The starting design is an 83-residue minibinder whose four helices all rest against thymidylate kinase from Gemmataceae. Its structures and all binding changes described here are computed from predicted interfaces, not measured.

Target sequence: MFFSLDGLDGTGKSTQCRLLVDWLNATGYPATGCIDPGGTELGAKIRSLLLDNRQQMHVRTEALLFMASRAELVETVIRPALEAGRIVISDRYLLANVVYQGHAGDLDPDALWSIGSFSTHGMNPDHIFLLDLPSDQAHQRLVRPHDRMEAKGSTFRERVRQGFLREASRRPDQITIVDASAEIDVVFANLQQLIRPFLER

Starting design: METYEEFMNREARKGLGFLKELKEAIKENPETEGDEEFVEDLEYMIEHADDYDDQFEYMMGQNLSDLSPENRERYSELFDKYY

Structure prediction before any mutation:
Amino acid sequence: MFFSLDGLDGTGKSTQCRLLVDWLNATGYPATGCIDPGGTELGAKIRSLLLDNRQQMHVRTEALLFMASRAELVETVIRPALEAGRIVISDRYLLANVVYQGHAGDLDPDALWSIGSFSTHGMNPDHIFLLDLPSDQAHQRLVRPHDRMEAKGSTFRERVRQGFLREASRRPDQITIVDASAEIDVVFANLQQLIRPFLER
Amino acid sequence: METYEEFMNREARKGLGFLKELKEAIKENPETEGDEEFVEDLEYMIEHADDYDDQFEYMMGQNLSDLSPENRERYSELFDKYY
Repeated sequence: MFFSLDGLDGTGKSTQCRLLVDWLNATGYPATGCIDPGGTELGAKIRSLLLDNRQQMHVRTEALLFMASRAELVETVIRPALEAGRIVISDRYLLANVVYQGHAGDLDPDALWSIGSFSTHGMNPDHIFLLDLPSDQAHQRLVRPHDRMEAKGSTFRERVRQGFLREASRRPDQITIVDASAEIDVVFANLQQLIRPFLER
Repeated sequence: METYEEFMNREARKGLGFLKELKEAIKENPETEGDEEFVEDLEYMIEHADDYDDQFEYMMGQNLSDLSPENRERYSELFDKYY
């Protein structure tokens, strides 16, 4: 069984991923987390290319590097874990690629879904949990001291949030919006409630 | 075989080491207001971005065009040291 958590930075995705993996393991459901991009030796090298701000990177190149990292993660981490009967919880997956590089980044979202389906060999989460905050609240958790780019960054972050919400409305059976404005323990309890029906199947 | 948590911790330590060393190098050689602003962004990130995912997205969003040419070279040297 495969789940992913997504949303803007500052919504608590990695915290919730850790809490969920710990909870599943503690309650008798073998589980592992993974992170996208990265999560493999090759993925770590790809991640370093994405972090390298010394050269401008075309958005199409950026999108394909994310896809390459995900392809390796799927075949060397996710698929083997699922075949071993483990639950996988990914800290981001294909949806983030579609939203950041597509809806917010000028690439065609449908082309990215198609390329992503090829890159993952059709490996999709059974469900996606979208942690949602207004972009100004998520940004406040990561406030930068010198932001003459604050208005530009705020516009981009709002495009990202709207991209996530648009994809959620297109795929209501696959993507559940989770209110991330609540306290960490409340968000965690909500995620547990949403996951429990899948554990009973 | 490295666990998810071991991977996150290793990458977070590598990123933190890069950011801390970069901050000190620029702080010792500020040439422009852009260099000083970049140091302040680094100080904030080192102190407040506790999360691997938040560190990654923060680092991807950095704009090197505001660094002086000498501090861009220091960035490049340190980046290659860590990555």

Helix 3 of the binder sets Phe56 among target Pro37, Arg47, Leu50, Leu51 and Phe66, while its Asp53 and Glu57 form salt bridges with target Lys13 and Arg92. Helix 1 lies across target Gly33 to Ile35, helix 2 follows the target loop from Val143 to His146, and helix 4 covers target Leu51 and Arg54. This design is the current lead at the outset.

## Candidate 1: position 75

Tyr75Pro is predicted to be severely damaging. The tyrosine lies against target Arg54, whereas proline only grazes target Asn53, and binder Met59 and Ser76 lose backbone hydrogen bonds to the same loop. Proline probably both removes useful packing and disturbs helix 4.

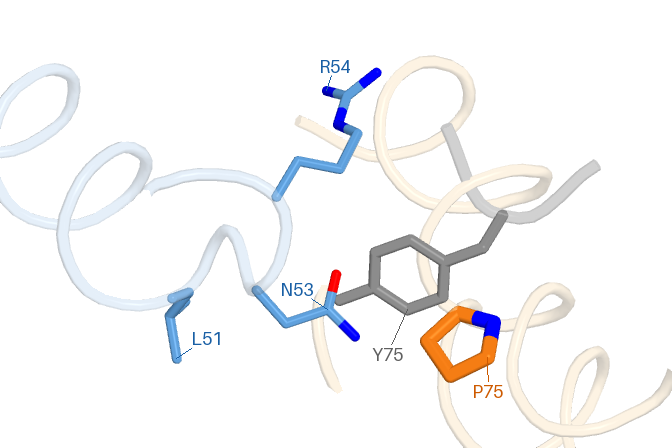
Tyr75Pro, with the old side chain in gray, the new in orange, and target Leu51, Asn53 and Arg54 in blue. Here and below, any dashes link polar atoms that lie close in one sampled model; the text counts only contacts that most of the models share.

## Candidate 2: positions 7, 40, 58, 79

Phe7Gln + Glu40Leu + Tyr58Gln + Phe79Ser is also predicted to be highly damaging, and yields no reliable binding arrangement. Three aromatic residues that covered target Ile35, Arg144 and Leu51 become polar, and leucine cannot reproduce the glutamate's hydrogen bond to target His146. Lost packing is a plausible cause, but no single edit can be blamed.

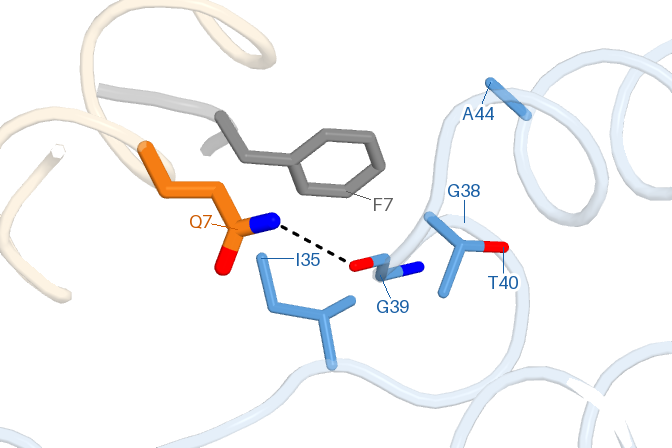
Phe7Gln beside target Ile35, Gly38, Gly39 and Ala44.

## Candidate 3: positions 5, 40, 56, 75

For Glu5Leu + Glu40Ile + Phe56Tyr + Tyr75Asn, the prediction is severe damage, and the binder cannot be placed with confidence. Binder position 56 brings a hydroxyl to a largely hydrophobic pocket, while position 75 loses the ring that met target Arg54. Either could contribute, as could the two lost glutamates.

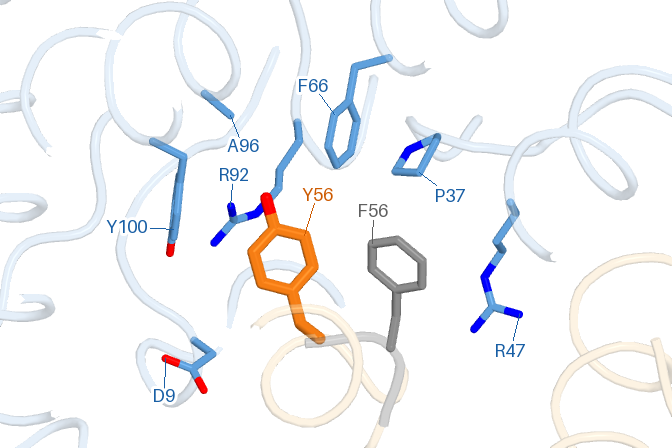
Phe56Tyr overlaid on the earlier pose, among target Pro37, Arg47, Phe66 and Arg92.

## Candidate 4: position 44

Tyr44Ile is predicted to be advantageous and gives the new current lead. Tyrosine hydrogen-bonds to the backbone of target Val143 and rests on target Pro145; isoleucine merely brushes target Arg144. Binder Glu57 gains a salt bridge to target Arg157, but the local contacts do not explain the improvement.

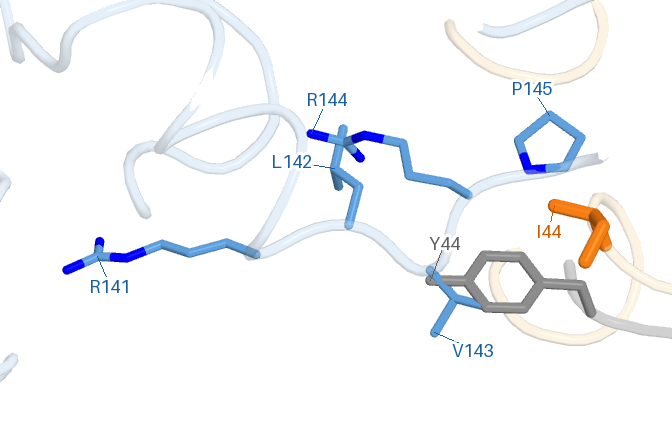
Tyr44Ile beside target Val143, Arg144 and Pro145.

## Candidate 5: positions 2, 4, 48, 53

Glu2Asp + Tyr4His + His48Asp + Asp53Lys is predicted to be very damaging. Binder position 53 exchanges a salt bridge with target Lys13 for a positive charge beside target Arg92, and binder His4 trades packing on target Cys34 for other contacts. Repulsion is a reasonable suspect, though it is not isolated.

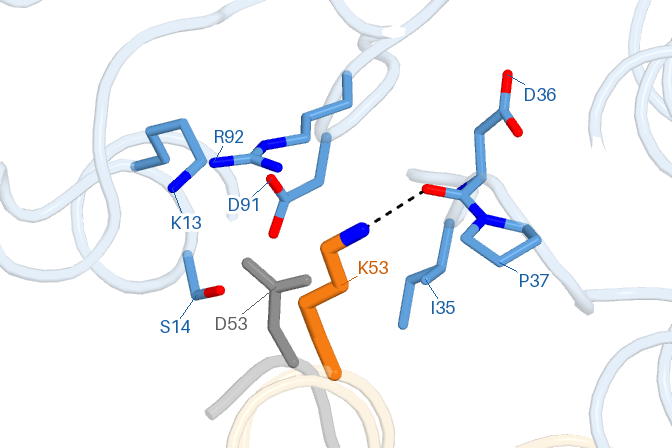
Asp53Lys among target Lys13, Ile35, Asp91 and Arg92.

## Candidate 6: positions 4, 7, 48, 60

With Tyr4Phe + Phe7Tyr + His48Arg + Met60Arg, the predicted damage is again large, and no dependable pose emerges. In the current lead, binder Met60 lies against target Glu62 and Phe66. Arginine may suit that partly nonpolar site poorly, but there are no new contacts to confirm this.

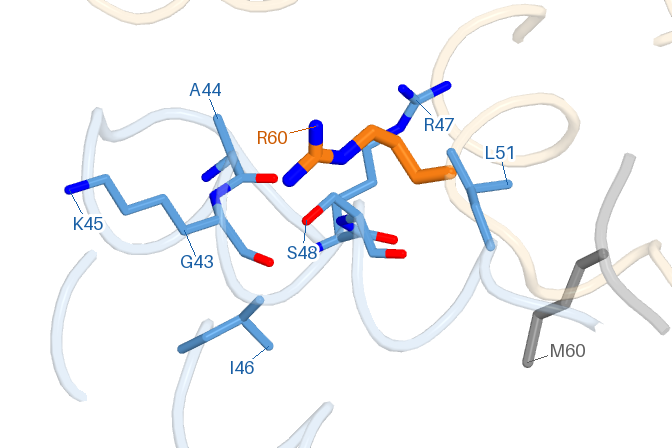
Met60Arg overlaid on the earlier pose, with target Arg47, Ser48 and Leu51.

## Candidate 7: position 62

Gln62Glu is predicted to be tolerated, with essentially no change, and is not retained. Both residues bond to target Asn53 through their backbone, which may explain the indifference. The salt bridges to target Lys13 and Arg157 disappear without evident cost.

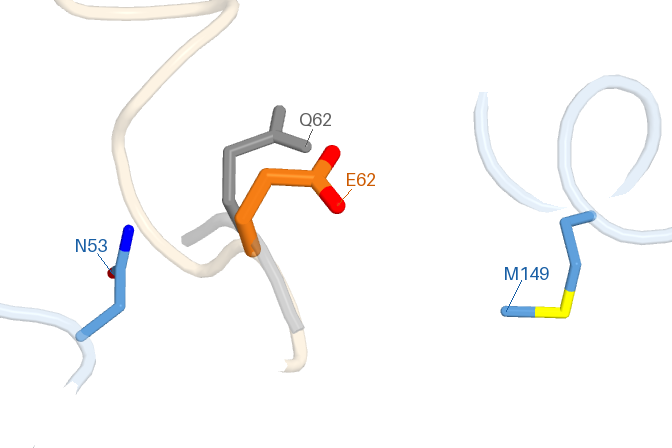
Gln62Glu with target Asn53 and Met149.

## Candidate 8: positions 44, 75, 80

Ile44Tyr + Tyr75Asp + Asp80Glu is predicted to be strongly damaging. The restored tyrosine packs along target Leu142 to Pro145, and binder Glu80 preserves the salt bridge to target Arg54. Binder Asp75, however, gives up both a hydrogen bond to target Asn53 and packing on Arg54, making it the likeliest cause in view of candidate 1.

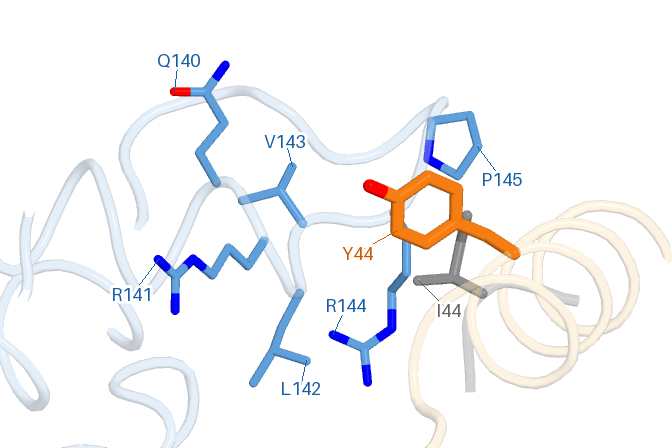
Ile44Tyr beside target Leu142 to Pro145, with the old binder overlaid on the new pose.

## Candidate 9: position 59

Met59Leu is predicted to be damaging. Both residues touch target Leu51 and make a backbone hydrogen bond to target Asn53, so the contacts leave the loss unexplained. Flexible, unbranched methionine may simply fit better.

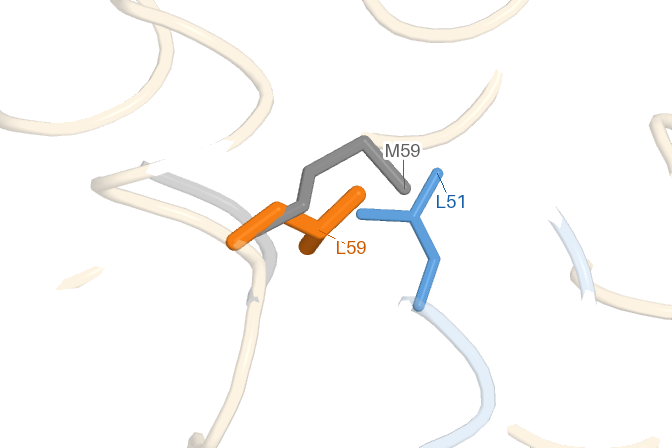
Met59Leu against target Leu51.

## Candidate 10: positions 7, 44, 55

Phe7Glu + Ile44Tyr + Gln55Leu is predicted to be advantageous, and all three edits enter the current lead. Binder Glu7 lies on target Ile35 and hydrogen-bonds to the backbone of target Gly39. Binder Tyr44 bonds to the backbone of target Arg141 and covers target Val143 and Pro145, while position 55 loses its hydrogen bond to target Arg47. Since removing Tyr44 helped earlier, either its value depends on context or the other edits outweigh its return.

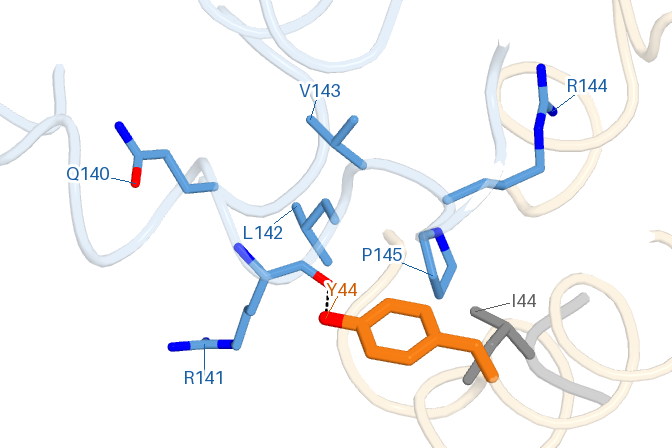
Ile44Tyr beside target Arg141, Val143 and Pro145.

## Candidate 11: position 41

For Asp41Ala, the predicted effect is damaging. Aspartate touches target Arg144 and hydrogen-bonds to both the backbone and side chain of target His146, whereas alanine only meets target Pro145. Losing these polar links probably loosens the hold on this loop.

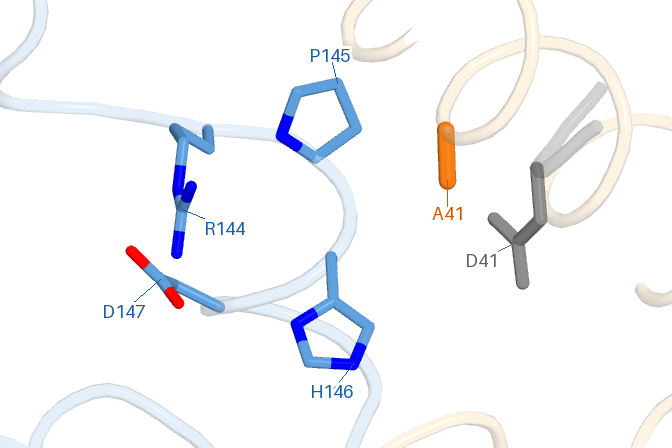
Asp41Ala beside target Arg144, Pro145 and His146.

## Candidate 12: positions 4, 62, 83

Tyr4Val + Gln62Tyr + Tyr83Leu is predicted to be severely damaging, and the binder shifts. Its Tyr4 spans target Cys17 and Gly33 to Ile35 and bonds to target Asp91; valine keeps only Cys34 of that patch. Binder Leu83 also loses the packing on target Leu51. The smaller side chains may lack the necessary reach.

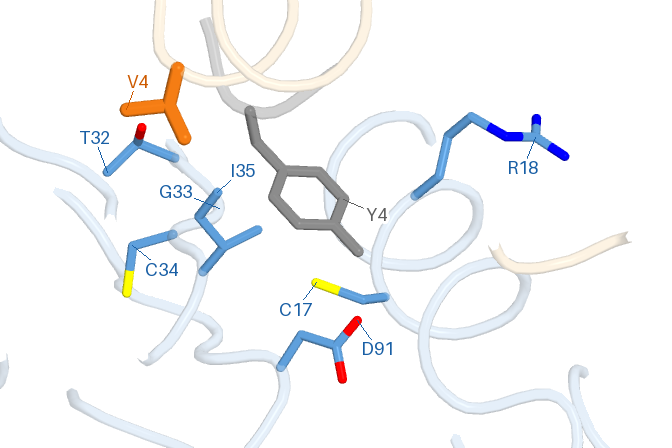
Tyr4Val among target Cys17, Cys34, Ile35 and Asp91.

## Candidate 13: position 37

Glu37Asp is predicted to be tolerated but neutral, leaving the current lead unchanged. Either acid rests against target His146, and the added backbone hydrogen bond to that residue brings no apparent benefit.

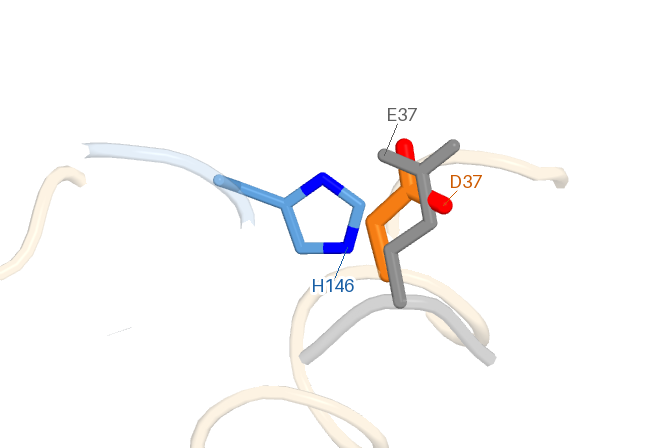
Glu37Asp beside target His146.

## Candidate 14: positions 51, 54, 80, 83

Asp51Asn + Asp54Ala + Asp80Glu + Tyr83Trp is predicted to do heavy damage. Binder positions 80 and 83 keep their partners, but binder Ala54 loses a salt bridge to target Arg47 and a backbone hydrogen bond to target Asp9. Removing acidic groups near this basic surface may be responsible.

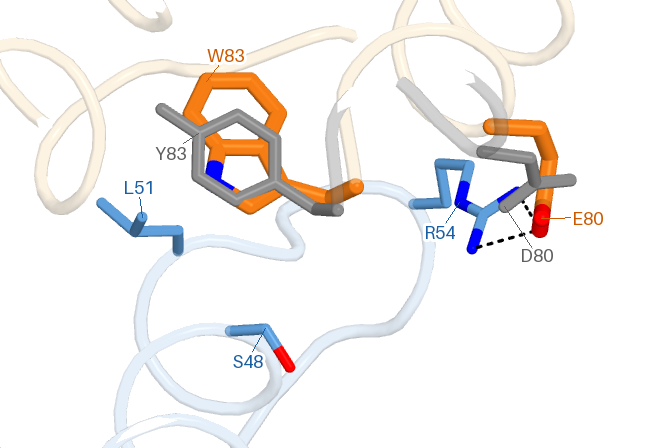
Tyr83Trp + Asp80Glu with target Ser48, Leu51 and Arg54.

## Candidate 15: positions 9, 49, 57, 62

Asn9Asp + Ala49Thr + Glu57Asp + Gln62Leu is predicted to be advantageous and is carried forward. Binder position 9, previously unengaged, gains a salt bridge to target Arg18. Binder Asp57 retains the bridge to target Arg92, Leu62 bonds through its backbone to target Asn53, and Thr49 has no lasting partner. The new charge pair could explain the gain, but the edits are not separated.

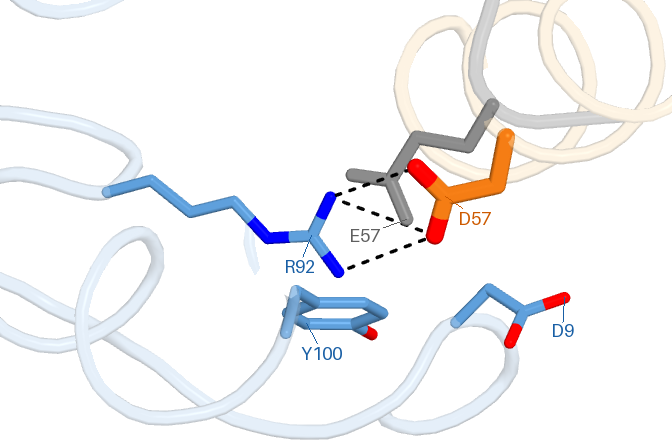
Glu57Asp among target Asp9, Arg92 and Tyr100.

## What the target favors

Candidate 15 is the best design, with predicted binding far better than at the start. It carries Phe7Glu + Asn9Asp + Ala49Thr + Gln55Leu + Glu57Asp + Gln62Leu, with position 44 back to tyrosine.

Final design: METYEEEMDREARKGLGFLKELKEAIKENPETEGDEEFVEDLEYMIEHTDDYDDLFDYMMGLNLSDLSPENRERYSELFDKYY

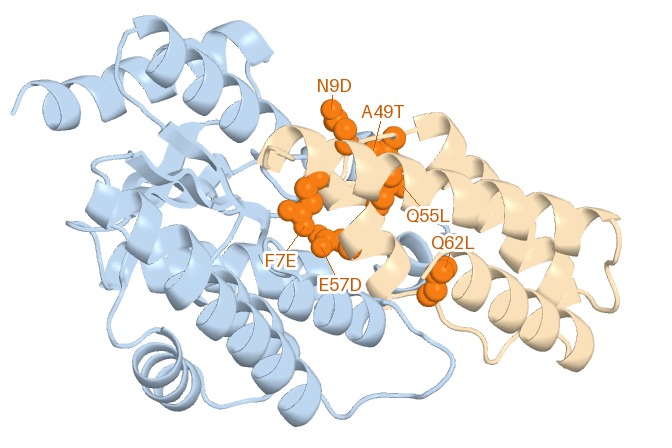
The final complex, with the target in pale blue, the binder in pale orange and side chains that differ from the start as orange spheres.

The predictions favor a hydrophobic center, with binder Phe56, Met59 and Met60 covering the target surface around Leu51 and Phe66. Aromatic binder residues extend it: Tyr4 at target Cys17 and Cys34, Tyr75 at target Asn53 and Arg54, and Phe79 and Tyr83 at target Leu51.

Around these, the favored design matches the target's basic residues with acids. Binder Glu7 and Glu11 pair with target Arg47, while binder Asp9, Asp53, Asp57 and Asp80 pair with target Arg18, Lys13, Arg92 and Arg54, respectively. Binder position 37 accepts either acid, position 62 accepts varied side chains, and position 44 can be isoleucine or tyrosine.

Single edits argue against proline at binder position 75, leucine at 59 and alanine at 41. Combined edits suggest, less firmly, avoiding positive charge at 53 or 60, loss of the acid at 54, and removal of several interface rings at once.